Side-chain variants of a minibinder against a Chromatiaceae PIN domain protein

The starting design was a 65-residue minibinder that lay with its third helix and C-terminal loop against a predicted nucleic acid-binding, PIN domain protein from Chromatiaceae. Every structure and binding outcome here was computed rather than measured.

Target sequence: MRLVTNASPLIFLAKIELLPMLRSCFLQVLAPPAVVAETRLDLPGFIECREISEIGHAFVRGAIGTLHRGEVEAIVLAREQGIDLVAIDDKAARSRASQMGLRPIGTLGLIVLAHRLGHLDASTAMTKVDELVDIHGLYLSSHVRRQIRSQLGGSFTGTVKR

Starting design: MMMTKEEIIKELEILLEEYKNGNESVKPRIKELLKQVESHPDFTQDDKVKYHLKFQQIDGPYLFQ

Co-folded model of the target and the binder:
């Protein structure tokens, strides 16, 4: 399974010290140059910077104004590489990715996936979700927050995972 | 005798479709099969990600909104 990522998931995962989980989950993690530049981070070497084609750049130039450049480049890179999974948090960009036949996943979806794969325990995953919401400004409705708690093991009366 | 990879995949894909269509009673069996996916020698890491992601898209659609 390969992943193309936008800047927001990289920035959020870096803030909560979970970037390494991407290496555990995915065979390859790609980002276009505009995304890498936008993060302004010293990214781990396993995150590969990959340029899009000249045709892809022409498409990006025509699409700027409805989405950010990094978002459009990530969608184009995913299409060009035959990668269907794209890490994107912005709702409009996720909708555009879906319309182009891609499978968008957000930062929270990546955390839940890492937990399901056994790379992150439920209590740690929930602590990191709380940090994103309470400290790092990730918007999350109380309804979705409760659903995430349910996905991560339901009741917090015990640490038992069944 | 342990289920083969092909047997696990066949049952898992049937049950995932049933769950997607609203049959929540199959969820415990899906989870049991995913535990077998995790421990089975013939499943690669890519296979594990594939099937956990398929389940997550149905079980937690809010994560793909």
């Amino acid at each position: 399974m390969r992943l193309v990522t936008n800047a927001s998931p990289l920035i959020f995962l870096a803030k909560i010290e979970l970037l390494p989980m991407l290496r555990s989950c995915f065979l390859q993690v790609l980002a276009p140059p505009a995304v890498v530049a936008e993060t302004r981070l010293d990214l781990p070497g396993f995150i590969e910077c990959r340029e899009i084609s000249e045709i892809g750049h022409a498409f990006v130039r025509g699409a700027i104004g409805t989405l950010h450049r990094g978002e459009v480049e990530a969608i184009v890179l995913a299409r060009e590489q035959g990668i269907d999974l794209v890490a994107i948090d912005d709702k409009a960009a996720r909708s555009r990715a879906s319309q182009m036949g891609l499978r968008p996943i957000g930062t929270l979806g990546l955390i839940v996936l890492a937990h399901r794969l056994g790379h992150l325990d439920a209590s740690t995953a929930m602590t990191k979700v709380d940090e994103l919401v309470d400290i790092h400004g990730l918007y999350l409705s109380s309804h979705v927050r409760r659903q995430i708690r349910s996905q991560l093991g339901g009741s917090f009366t015990g640490t038992v995972k069944r | 005798m342990m289920m083969t990879k092909e047997e696990i995949i066949k049952e898992l894909e049937i049950l995932l479709e049933e769950y997607k269509n609203g049959n929540e009673s199959v969820k415990p069996r899906i989870k049991e099969l995913l535990k077998q996916v995790e421990s089975h020698p013939d499943f690669t890491q890519d296979d594990k990600v594939k099937y956990h992601l398929k389940f997550q898209q149905i079980d937690g659609p809010y994560l793909f909104q």

Along the binder's third helix, Gln45 and Asp46 hydrogen-bonded to the target backbone, Val49 and Leu53 met nonpolar side chains, and His52, Phe55 and Asp59 gathered around target Arg116. In the binder's loop, Tyr62, Leu63 and Phe64 covered a largely hydrophobic surface that included target Ile105, Leu108, Val112 and Val144.

1. When D46M and F55Y were introduced into the third helix, the predicted complex was weaker than the starting one. Asp46 had hydrogen-bonded to the backbone of target Met1, and Phe55 had rested on target Arg116. Methionine cannot replace that bond, but the variant could not be placed reliably, and either swap may have been responsible.

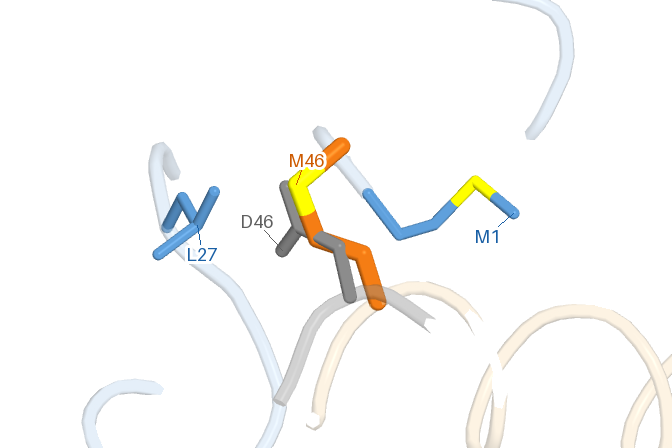
The D46M swap beside target Met1 and Leu27, with the old side chain gray, the new one orange and target residues blue. Only one of the repeated predictions is pictured each time, with dashes for its possible hydrogen bonds; the text follows the consensus of the predictions, so the two can differ.

2. The second-helix mutant E38N was classed as strongly affinity-enhancing in the prediction and became the running best. Glu38 had only grazed target Arg116 and Leu117, whereas Asn38 hydrogen-bonded to the Arg116 backbone. An amide can donate a hydrogen bond where a carboxylate cannot, which probably suited this site.

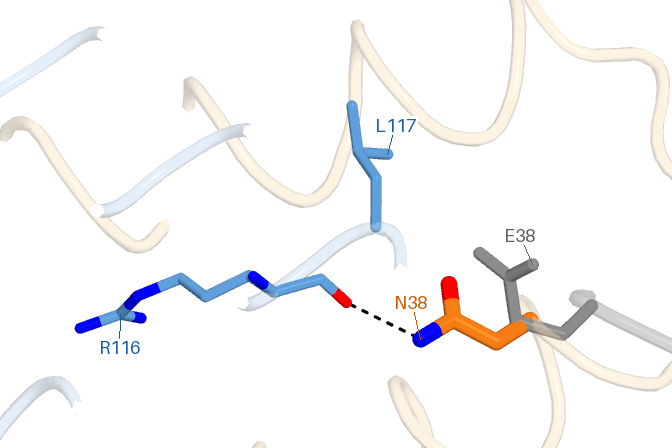
E38N beside target Arg116 and Leu117.

3. The predicted verdict on the loop swaps Y62M and F64I was essentially unchanged binding, and neither was kept. Tyr62 had lain against target Val144 and Gln147, while Met62 made a backbone hydrogen bond to target Arg94. Phe64, by now resting on target Gln151, gave way to an isoleucine on target Ile148. The loop apparently traded contacts of similar worth.

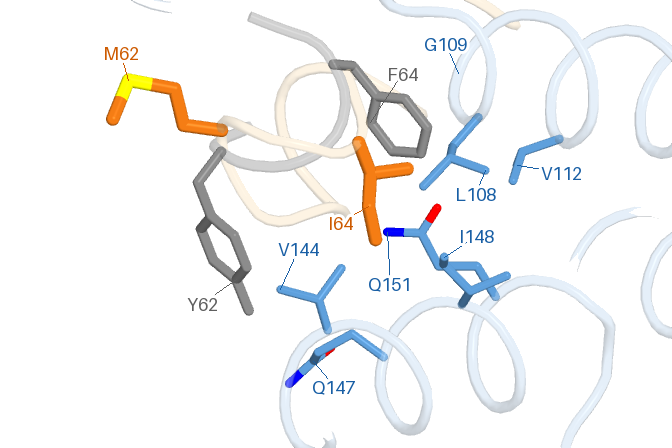
Y62M and F64I near target Val144, Gln147, Ile148 and Gln151.

4. With K48L and F64I, the modelled complex was far weaker, and the running best stood. Lys48, in the third helix, had merely brushed target Leu117, and Phe64 had contacted target Gln151. No dependable pose emerged. Since F64I had been tolerated in round 3, suspicion fell on K48L or the combination, though the contacts did not explain so large a loss.

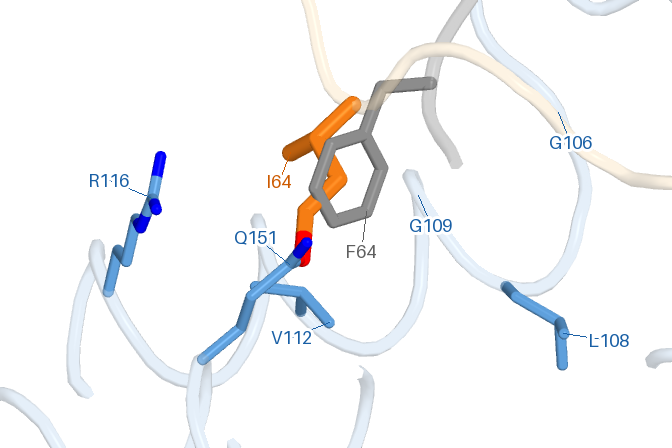
F64I near target Leu108, Val112, Arg116 and Gln151.

5. The third-helix mutant carrying Q57W and D59Y was predicted to be strongly affinity-reducing and was dropped. Gln57 had hydrogen-bonded to target Arg103, but tryptophan found no lasting partner. Tyr59 replaced a salt bridge to target Arg116 with packing and made a backbone hydrogen bond to target Gln151. Binder Phe55 and Gln56 also lost their contacts, suggesting that the added bulk unseated this end of the helix.

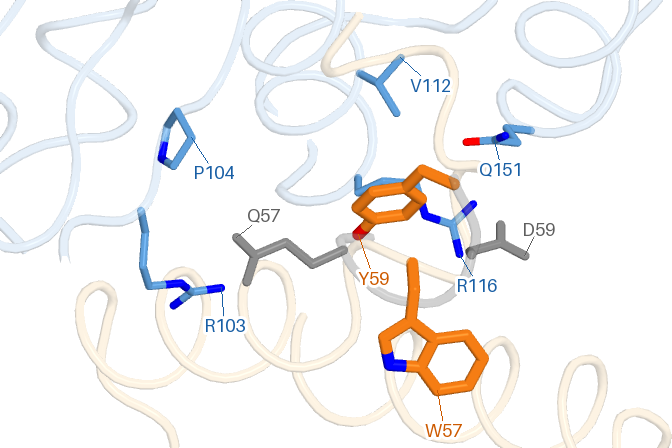
Q57W and D59Y near target Arg103, Arg116 and Gln151.

6. The computed verdict on N38Q and V49Y was greatly reduced binding, so both were discarded. Asn38 had bonded to the backbone of target Arg116, and Val49 had nestled against target Met1 and Leu117. A longer amide might have overshot its partner, or tyrosine might have crowded the valine's site, but the variant's placement was too uncertain to tell.

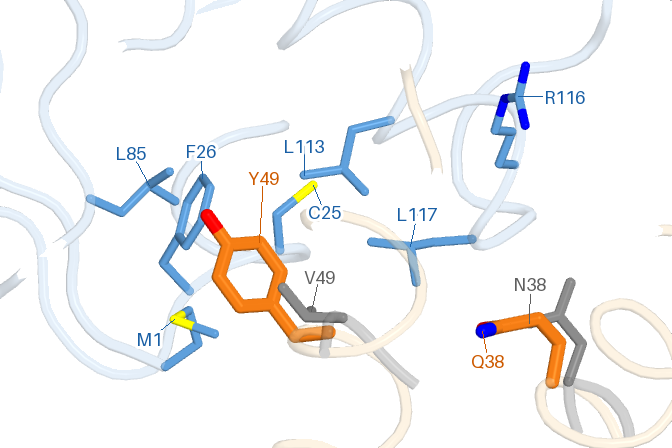
N38Q and V49Y laid onto the earlier design's pose, near target Met1, Leu113, Arg116 and Leu117.

7. When K31E and Q65N were introduced, the predicted complex was tighter, and both were carried forward. In the second helix, Lys31 had lacked a steady partner, while Glu31 just reached target Arg116. At the C-terminus, Asn65 gave up a backbone hydrogen bond to target Arg94 for glancing contact. Meanwhile binder Tyr62 bonded to the backbone of target Ile148, and binder Leu63 gained a main-chain bond with target Gly106 and packing on Leu108. Better charge matching or a reseated loop could have explained the gain.

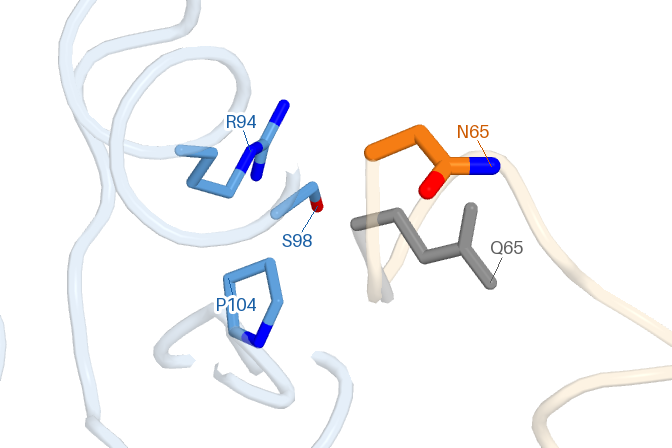
Q65N beside target Arg94, Ser98 and Pro104.

8. The mutant combining N38Y and Q45K was classed as sharply affinity-reducing in the model and was set aside. Asn38 and Gln45 had hydrogen-bonded to the backbones of target Arg116 and Ser24, respectively. A bulky ring and a long cation may have been poor substitutes for these amides, but there was no trustworthy pose, and neither swap was tested alone.

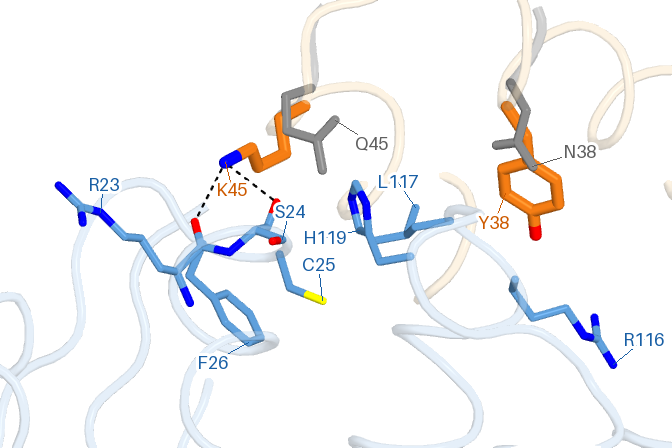
N38Y and Q45K near target Ser24, Cys25, Arg116 and Leu117.

9. The predicted verdict on G60M was improved binding, giving a new running best. Gly60, just past the third helix, had scarcely reached target Gln151, whereas methionine packed against it. Filling that space with a flexible, nonpolar side chain seemingly outweighed the loss of binder Tyr62's hydrogen bond to target Ile148.

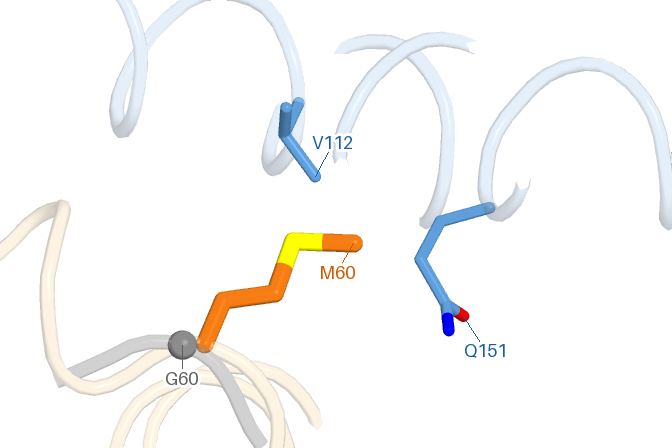
G60M beside target Val112 and Gln151.

10. With Y62T, the modelled complex was about as tight as before, and tyrosine stayed. The ring had covered target Val144 and Gln147. Threonine retained the Val144 contact and added a backbone hydrogen bond to target Arg94. As in round 3, an aromatic ring appeared dispensable at this loop position.

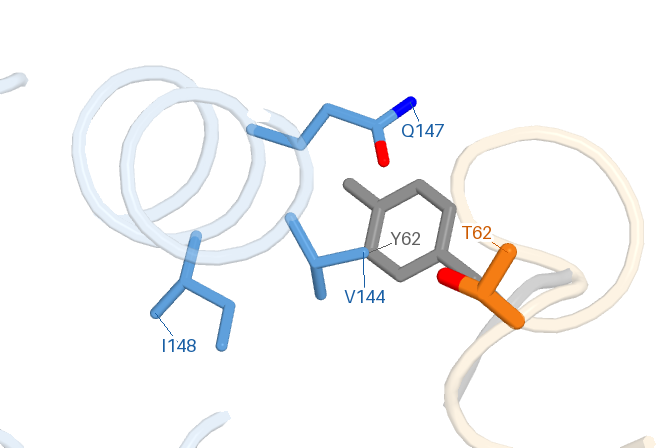
Y62T beside target Val144, Gln147 and Ile148.

11. The mutant with L53V and F64L was computed to be strongly affinity-reducing and was not retained. Binder residue 53 still touched target Leu85 and Leu113, and residue 64 still touched target Ile105. However, binder Glu31 lost the salt bridge it had by then formed with target Arg116. Both replacements were smaller and may have filled their hydrophobic sites less snugly, although their separate effects were unknown.

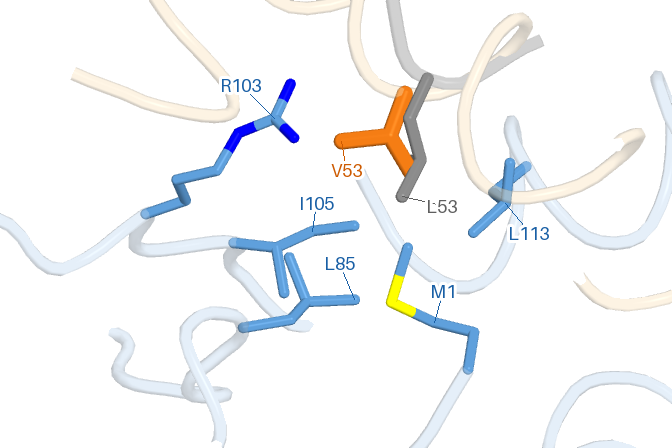
L53V among target Met1, Leu85, Ile105 and Leu113.

12. The verdict on H52E was much reduced predicted binding, leaving the running best in place. His52, midway along the third helix, had hydrogen-bonded to target Arg116 while lying against it and Leu117. Glutamate kept those neighbours and formed a salt bridge with the arginine, but binder Gln56 lost its bond to the backbone of target Gly109. The cost of burying a charge beside leucines probably exceeded what the bridge returned.

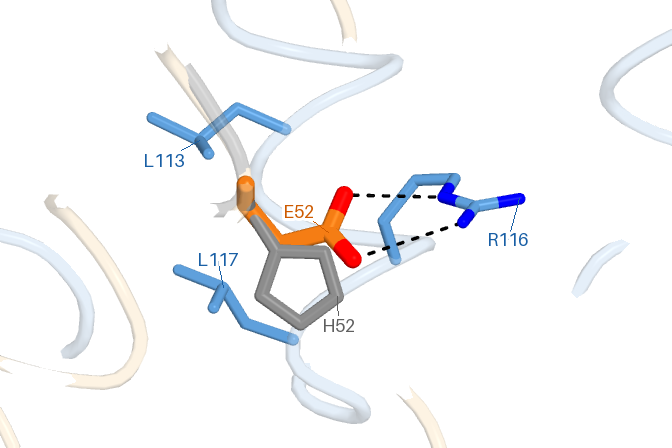
H52E beside target Leu113, Arg116 and Leu117.

13. When M60Q and L63N were introduced into the loop, the predicted complex was weaker, and neither was kept. Gln60 still met target Gln151. Leu63 had packed against target Leu108, Gly109 and Val112, with a main-chain bond to Gly106, but Asn63 moved to target Val144 and Gln147. Binder Phe64 also left target Ile105. New hydrogen bonds from binder Gln56, Gln57 and Asn63 apparently could not make up for the lost hydrophobic anchoring.

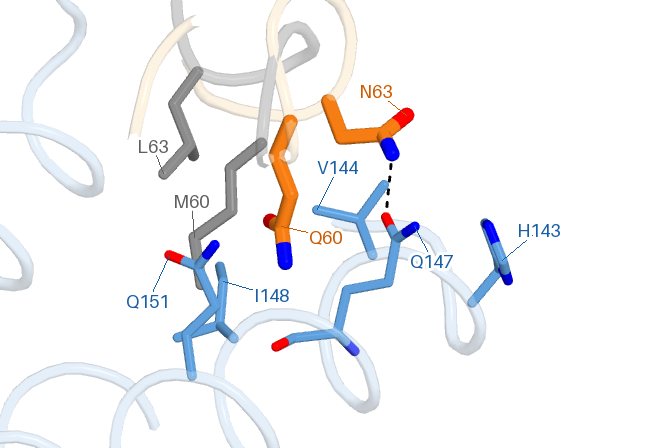
M60Q and L63N near target Val144, Gln147 and Gln151, with the old binder laid onto the new pose.

14. The third-helix mutant bearing K48E and Q56M was predicted to be affinity-enhancing and became the running best. Lys48 had hardly engaged the target, whereas Glu48 formed a salt bridge with target Lys161. Met56 gave up glutamine's bond to the backbone of target Gly109 but packed across Gly109, Val112, Leu113 and Arg116. Binder Lys35 also gained a bond to the backbone of target Ser155 and, with binder His52, met target Phe156. Charge pairing and broader nonpolar contact may both have contributed.

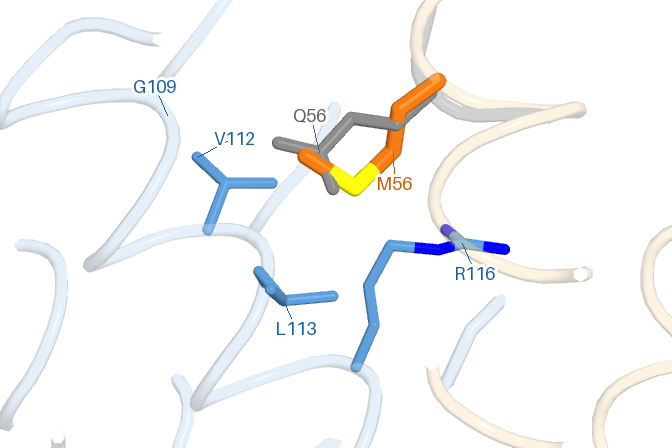
Q56M beside target Gly109, Val112, Leu113 and Arg116.

15. The computed verdict on N38Q and E48D was greatly reduced binding, and both were rejected. The variant had no reliable pose. Each swap preserved a functional group but altered its reach, perhaps spoiling Asn38's bond to the backbone of target Arg116 or Glu48's bridge to target Lys161. N38Q had also accompanied the large loss in round 6, which implicated it without isolating it.

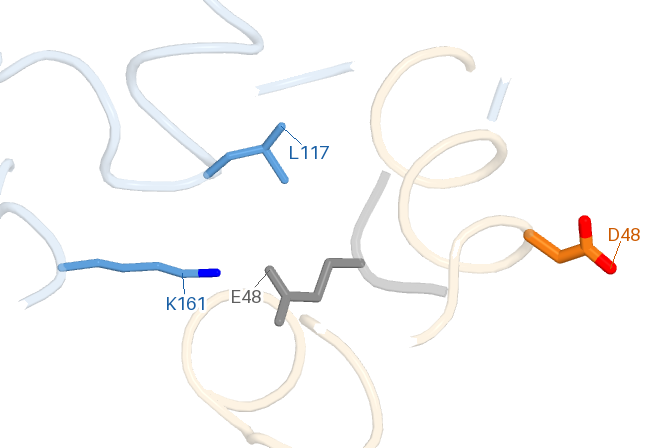
E48D laid onto the earlier design's pose, beside target Leu117 and Lys161.

16. With F55E, the modelled complex was far weaker, and phenylalanine stayed. The ring's packing on target Arg116 became a salt bridge, while binder Glu31 lost its own bridge to that arginine and binder Lys35 parted from target Ser155 and Phe156. The new carboxylate may have competed with Glu31 while removing the arginine's aromatic cover.

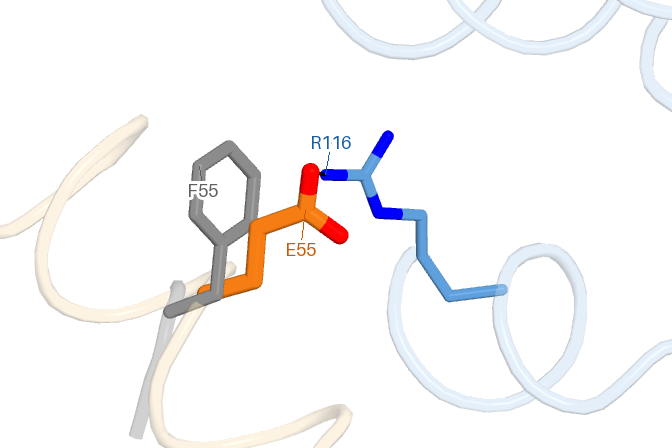
F55E beside target Arg116.

The best design overall came from round 14 and carried K31E, E38N, K48E, Q56M, G60M and Q65N. It ranked far above the start in predicted binding, and its interface was modelled with confidence.

Final design: MMMTKEEIIKELEILLEEYKNGNESVKPRIEELLKQVNSHPDFTQDDEVKYHLKFMQIDMPYLFN

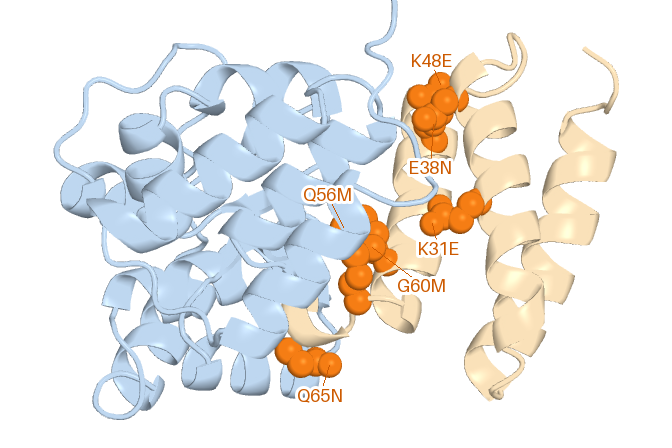
The final complex, with the target pale blue, the binder pale orange and side chains that differ from the start as orange spheres.

The predictions favored a binder that surrounded target Arg116 with complementary groups: Asn38 at its backbone, the rings of His52 and Phe55 against it, and Glu31 pairing with its charge. Asparagine at binder position 38 and methionine at 60, against target Gln151, each improved predicted binding alone. Glutamates at 31 and 48 and methionine at 56 were supported only as members of paired swaps.

The favored designs also matched the target's hydrophobic surface with Val49, Leu53, Leu63 and Phe64, and kept polar Gln45 and Asp46 against its backbone, while binder position 62 tolerated smaller side chains. The clearest thing to avoid was glutamate at binder position 52 or 55, even though it formed a salt bridge. Paired swaps argued less directly against lengthening residue 38, placing large aromatics at 49, 57 and 59, shrinking 53 and 64 together, or making 63 polar.